The target was a Ca2+-binding EF-hand superfamily protein from Streptosporangiaceae: MTRSLHESNVAALFALLDSTGDGRIAADDFKRIADKTCAAVAPDPDSREHQAIQQLCADWWERIREDADVDGDGAVSEAEFAQAVDHLVASHPQFQQMTSALTCAAFDAADTDEDGFISAPELDRFFSALGIPHEVVEGAFAQLDTDGDGRISRQEYAEGVWVLLTSEDPAAPGSAILGQTRGR

The starting design was a 72-residue minibinder: SEREELERLAREAIEFARDLLRNSSDPEDRALAFLVIQVVMIIIVRPRRGRISPGEAARRLRTFLRLARRYR

In silico complex, binder last:
């Protein structure tokens, strides 16, 4: 059976979130992801960046839970997650803003120079902290650096996340995500 | 078409990442899966912004996926 790209994307996101591997996600899974992200890019618990990542992850989970947790047991299956994401993408413009805010908070914490781009050294620091060999990170960056400027923009990162969550054609021309508040 | 090939490769890469996440509890495998997802996210946006052709995006994704599979 072959999944569509959209179905594969949502299933992979669920698998990433389901850190215990029990086929259900709950608040603890989101907390774990927020904690790992903060350890990598915003380790000071009193920093604005750390607190923003934690709060935005919690807000994102709560929005999903409200649509998906029909039984009220605090846990969401893969099927419930997929249905909730599809519904929120179609029906709740605030969900796009919440997703962009979370994505941009992680990006902004990684962007230590605050120039609106992630460079090869910043990408390497992030993924090396997660245990990825430098050679693999260098290989990833070499393929992503399509115009030779050595950088990934905030806008590209936010748009990519949204494309993964929507049913849109990944190769079709798209509009910018409404995450242009930093530097314009 | 080049768009269809890019979509096929993106799906292949995402399924590779999903399989890593479902079949391994190794933190390095989970981090590799996360990196693969990030690469797909960024590379599929490039043709939408007119930066490169879908065919070039597909070639770059294929190159990275070969590397990622070797380090699994």

The binder's second helix lay along a largely hydrophobic site that included target L16, F126, F127, A140, L144 and Y157, with the acidic target residues E156 and E159 at one edge. Binder helix 1 ran beside the target's N-terminal helix, and helix 3 met the target between E135 and T146. All structures and binding changes described here were computed, and none was measured experimentally. Each candidate was made from, and compared with, the best design so far, called the reference.

The first candidate, A10->T/L32->D, had greatly reduced predicted binding and was discarded. In the reference, A10 in helix 1 rested on target L5, and L32 in helix 2 on target I132. The mutant could not be placed reliably, so its contacts were unknown. Putting a carboxylate against an isoleucine was a plausible cause, since charged groups are costly to remove from water, but the two mutations were not tested separately.

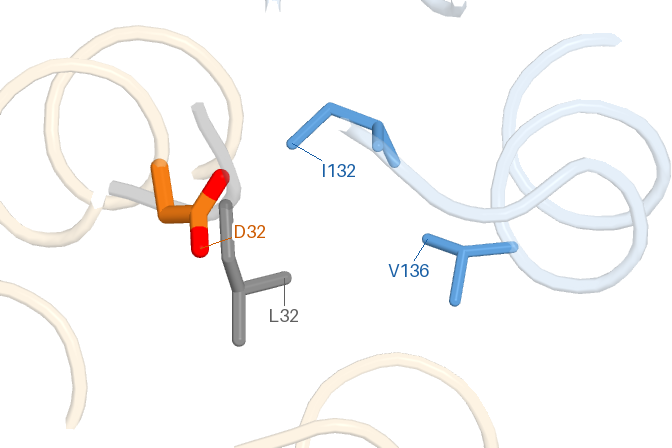
Binder L32->D beside target I132 and V136, with the old side chain in gray, the new one in orange and target residues in blue. The close-ups each come from a single predicted structure, whose polar contacts are dashed; the text follows the consensus of the predictions, so the two can differ.

F34->H/L35->F/V39->I was expected to reduce affinity and was not kept. All three positions lay on the hydrophobic face of helix 2, where F34 met target L16, F126 and F127, L35 met target F127 and A140, and V39 met target A140 and L144. No dependable model of the new complex emerged. Histidine may have been too polar for this surface, or the larger residues at 35 and 39 may have crowded it.

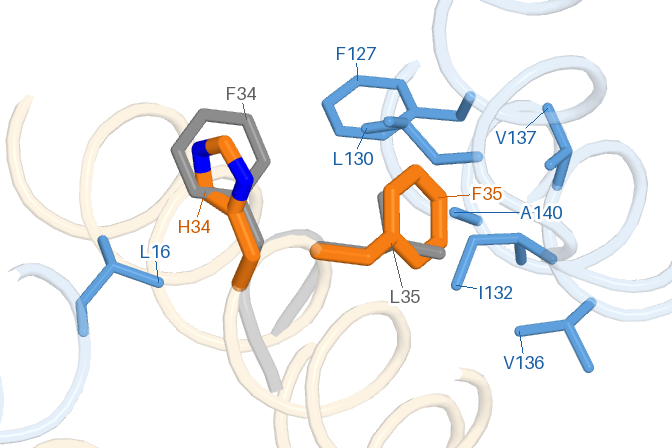
Binder F34->H and L35->F among target residues including L16, F127 and A140.

With M41->L, predicted binding was essentially unchanged, and the starting design remained the reference. Leucine at this helix 2 position touched target Y157, G160, V161 and L164, just as methionine had. The pocket appeared to accept either a flexible or a branched nonpolar side chain of about this size.

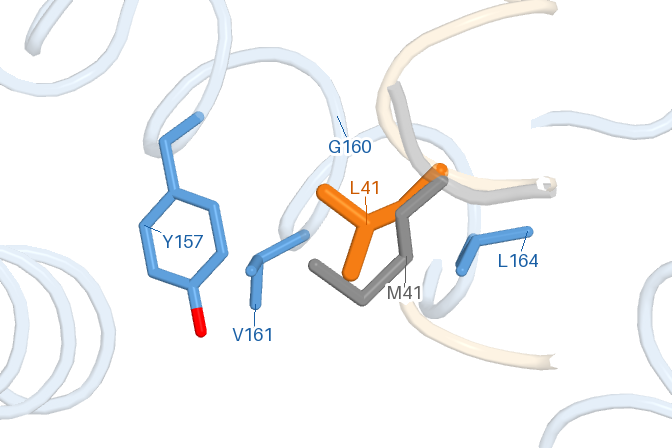
Binder M41->L with target Y157, G160, V161 and L164.

E7->Y/Q38->M/R46->K improved predicted binding and became the reference. In helix 1, E7 had lain against target L5, whereas Y7 reached target E168, D169 and P170. In helix 2, M38 gave up the glutamine's hydrogen bond to target Y157 but stayed against that residue and added contacts with target L123 and F127, nonpolar neighbours well suited to methionine. K46 preserved the arginine's salt bridge to target E156 and its hydrogen bonds to target T146 and the L144 backbone. Better burial at position 38 was a reasonable explanation, although this candidate could not assign the gain to any one mutation.

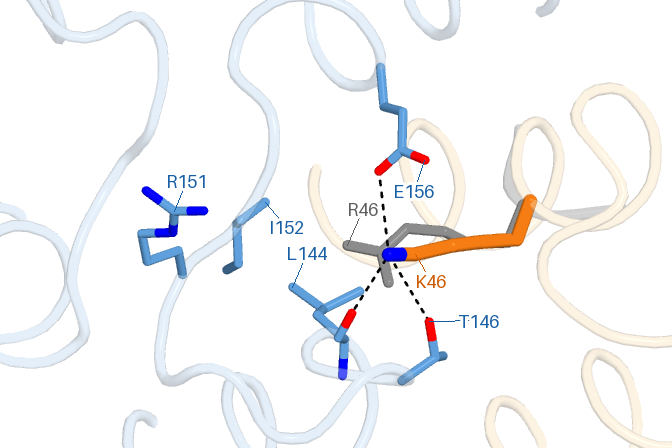
Binder R46->K with nearby target residues including L144, T146 and E156.

I14->V made no appreciable difference to predicted binding and was not retained. I14 in helix 1 sat against target S8, and valine touched both S8 and N9 of the target. The shorter side chain still reached the N-terminal helix, which suggested that isoleucine's extra carbon contributed little.

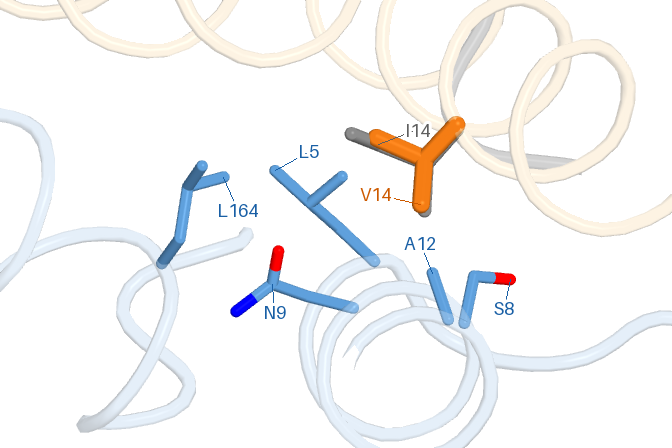
Binder I14->V near target L5, S8, N9 and A12.

After F64->D, predicted affinity was also about the same, and phenylalanine was kept. F64 in helix 3 contacted target A140, while aspartate contacted target A140 and Q143. Tolerance of so large a chemical change implied that the ring supplied little binding energy, perhaps because the position was near the edge of the site, where a charge could stay hydrated.

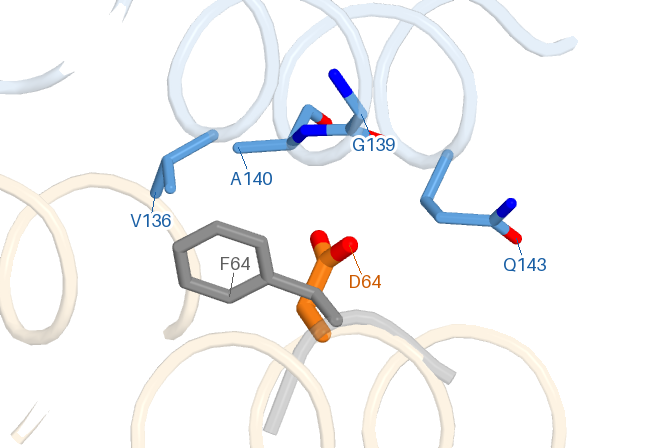
Binder F64->D with target V136, G139, A140 and Q143.

R60->T was expected to reduce affinity sharply and was rejected. From helix 3, R60 had hydrogen-bonded to the backbone of target A142 and Q143 while lying along target Q143 and T146. The threonine variant had no reliably modelled binding mode. Because the mutation was made alone, the loss could be traced to this position, probably because threonine was too short to reach the backbone groups that arginine engaged.

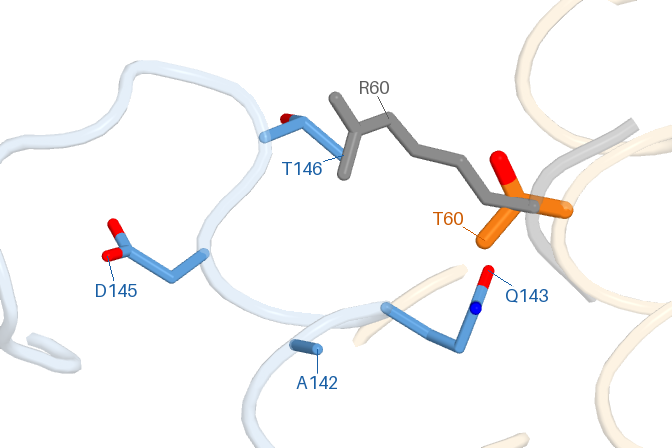
Binder R60->T beside target A142, Q143, D145 and T146.

For M38->R/R48->K, predicted binding was greatly reduced, and the reference stood. M38 had nestled among target L123, F127 and Y157, and R48, near the end of helix 2, had formed a salt bridge with target E159. The new complex was too uncertain to interpret. Lysine conserved the charge at 48, so a charge forced into the hydrophobic pocket at 38 seemed the likelier cause, though it was not isolated.

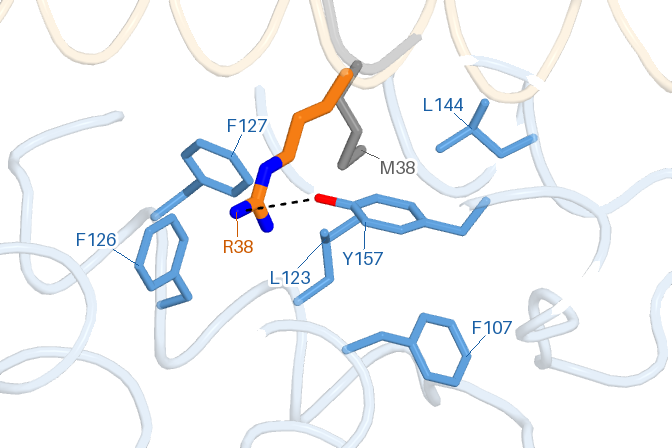
Binder M38->R among target residues including F107, L123, F127 and Y157.

The reversion Y7->E left predicted binding about level, so Y7 stayed. Tyrosine had lain against target E168, D169 and P170, whereas glutamate found no consistent partner. Those contacts therefore seemed dispensable, which pointed to Q38->M, R46->K or both as the source of the earlier gain.

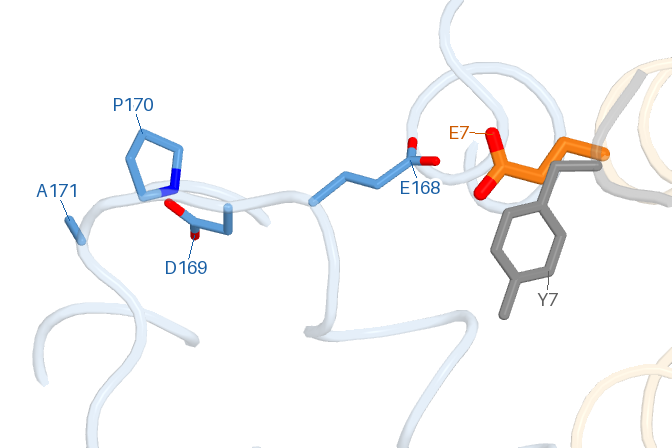
Binder Y7->E near target E168, D169, P170 and A171.

R22->I/V39->Y/I43->W reduced predicted binding and was set aside. In helix 1, R22 had paired with target E78, while isoleucine only grazed target A15. In helix 2, Y39 kept valine's contact with target A140 but lost target L144, and W43 touched that leucine as I43 had. Binder K46 gained a salt bridge to target D149, but binder I42 lost contact with target L144 and Y157. The two bulky rings may have wedged the helix away from the site, although the lost charge pair at 22 could also have contributed.

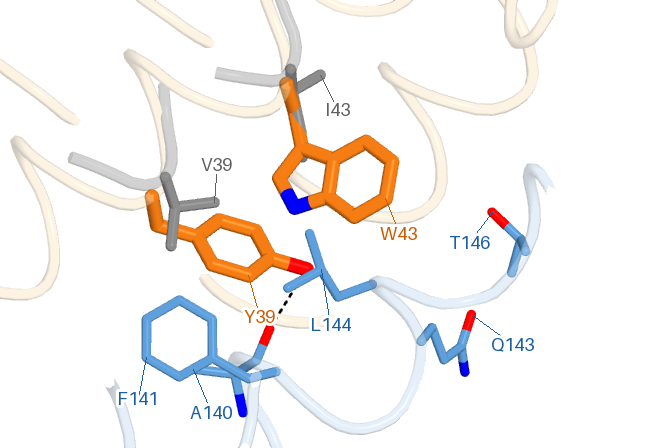
Binder V39->Y and I43->W with target residues including A140, Q143 and L144.

I37->M was expected to enhance affinity and was carried forward. I37 in helix 2 had only brushed target A12 and L164, whereas methionine settled against target A12 and L13. Its longer, unbranched side chain probably filled space beside the N-terminal helix that isoleucine could not reach. The gain came even though binder L67 lost contact with target G139.

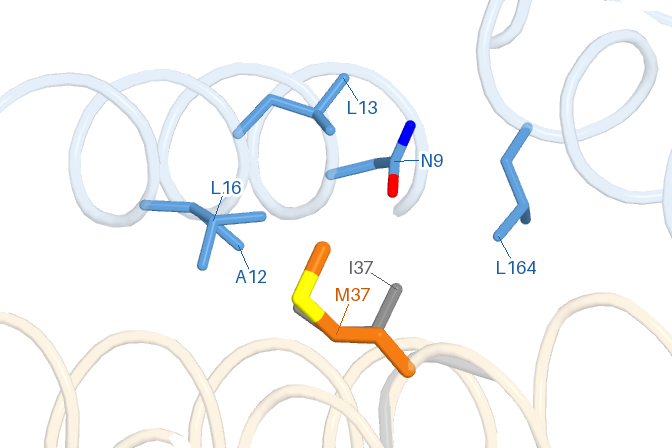
Binder I37->M with target N9, A12, L13, L16 and L164.

F34->M/I42->L/R48->Y left predicted binding effectively unchanged and was not adopted. Along helix 2, position 34 went from touching target F126 and F127 to touching target L16 and F126, and L42 retained isoleucine's contacts with target L144, I152 and Y157. Y48 exchanged the salt bridge to target E159 and contact with target V163 for packing against target P170 and L178. Either each mutation was tolerated or their effects offset one another.

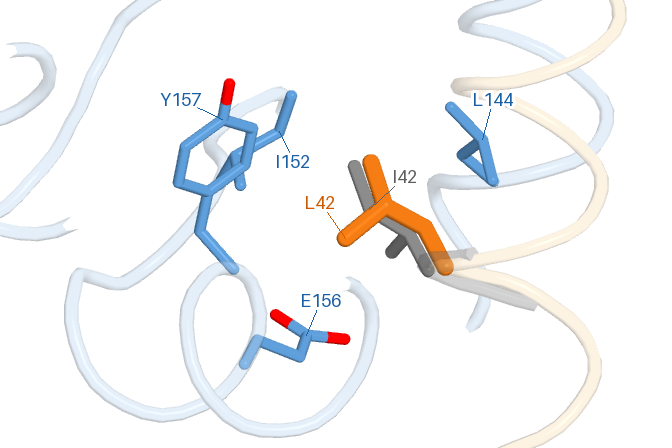
Binder I42->L with target L144, I152, E156 and Y157.

I44->R had little effect on predicted affinity, and isoleucine was retained. In the reference, this helix 2 residue made only glancing contact with target L5, V163 and L164. Arginine leaned on target L5, and binder Y7 gained a hydrogen bond to that residue's backbone. The loosely packed position presumably let the charged tip remain in solvent.

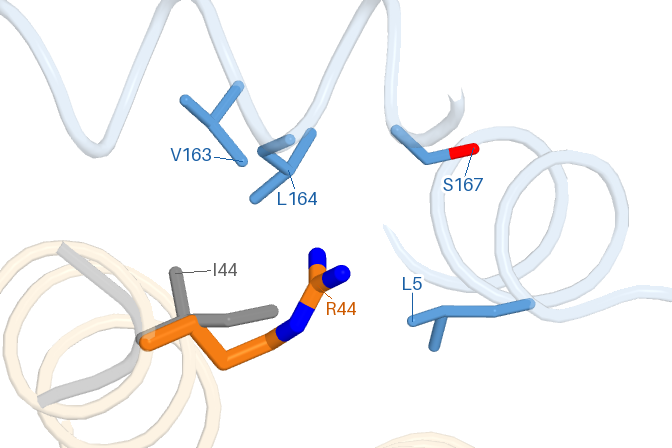
Binder I44->R near target L5, V163, L164 and S167.

With A10->Q/R51->K, predicted binding was improved, and both mutations entered the reference. Q10 in helix 1 touched target L5 as alanine had, and K51, in the loop after helix 2, kept the salt bridge to target E156. Elsewhere, binder F34 gained contact with target L16 and binder M38 with target F107, while binder E15 lost its salt bridge to target R3. The contacts at the mutated positions did not explain the gain, though a small resettling of helix 2 was possible.

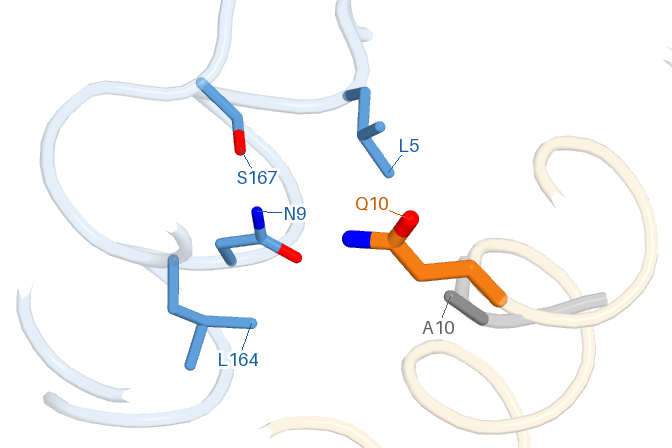
Binder A10->Q with target L5, N9, L164 and S167.

R11->I/I44->R was expected to reduce affinity and was discarded. R11 in helix 1 had hydrogen-bonded to the backbone of target R3 and touched target L5. Isoleucine lay against target S4 and L5 but could not form that bond. Position 44 contacted target V163 both before and after. Since I44->R alone had been neutral, the lost hydrogen bond was the more probable cause, with the caveat that the reference had changed in between.

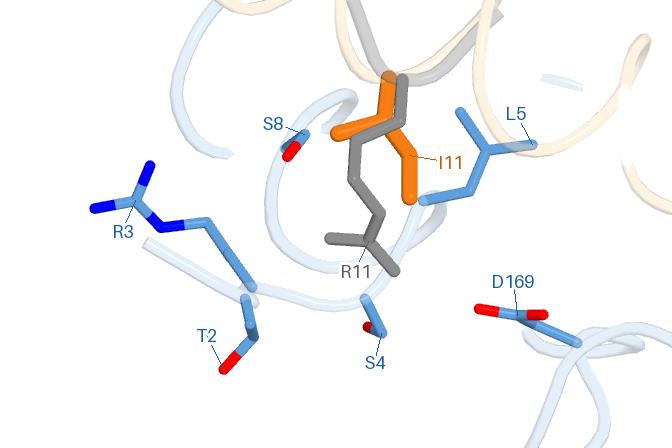
Binder R11->I beside target residues including R3, S4 and L5.

The best design overall carried E7->Y/A10->Q/I37->M/Q38->M/R46->K/R51->K. Its interface was modelled with confidence, and its predicted binding was greatly improved over that of the starting design.

Its sequence was: SEREELYRLQREAIEFARDLLRNSSDPEDRALAFLVMMVVMIIIVKPRRGKISPGEAARRLRTFLRLARRYR

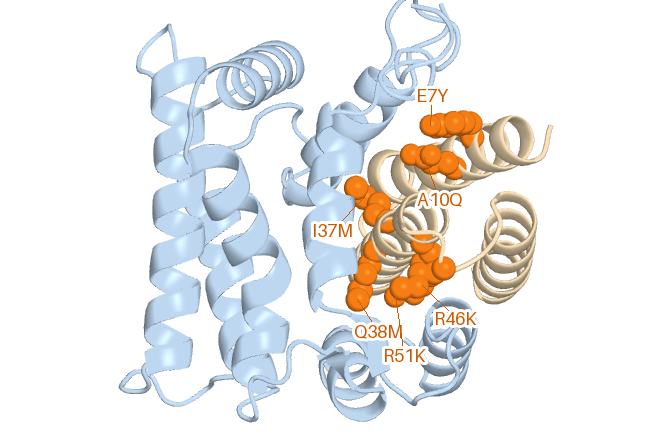
The whole final complex, with the target in pale blue, the binder in pale orange and the side chains that differ from the start as orange spheres.

Taken together, the predictions favored a binder whose second helix presented a continuous nonpolar face, with F34, L35, M37, M38, V39, M41 and I42 covering the target's hydrophobic site. Methionine at 37, reaching target A12 and L13, was the only improvement shown by a single mutation, while support for methionine at 38 was indirect. Around this core, the favored designs had long, basic side chains. R60, bonded to the target backbone at A142 and Q143, was the clearest case, R11 probably served similarly at target R3, and lysines at 46 and 51 paired with target E156. Binder positions 7, 14, 44 and 64 tolerated the single mutations tried, and position 41 accepted leucine. The predictions disfavored replacing R60 with a short side chain and, on the less certain evidence of combined mutations, charges at 32 or 38, a polar residue at 34, bulky aromatics at 35, 39 or 43, and loss of the hydrogen-bonding side chain at 11.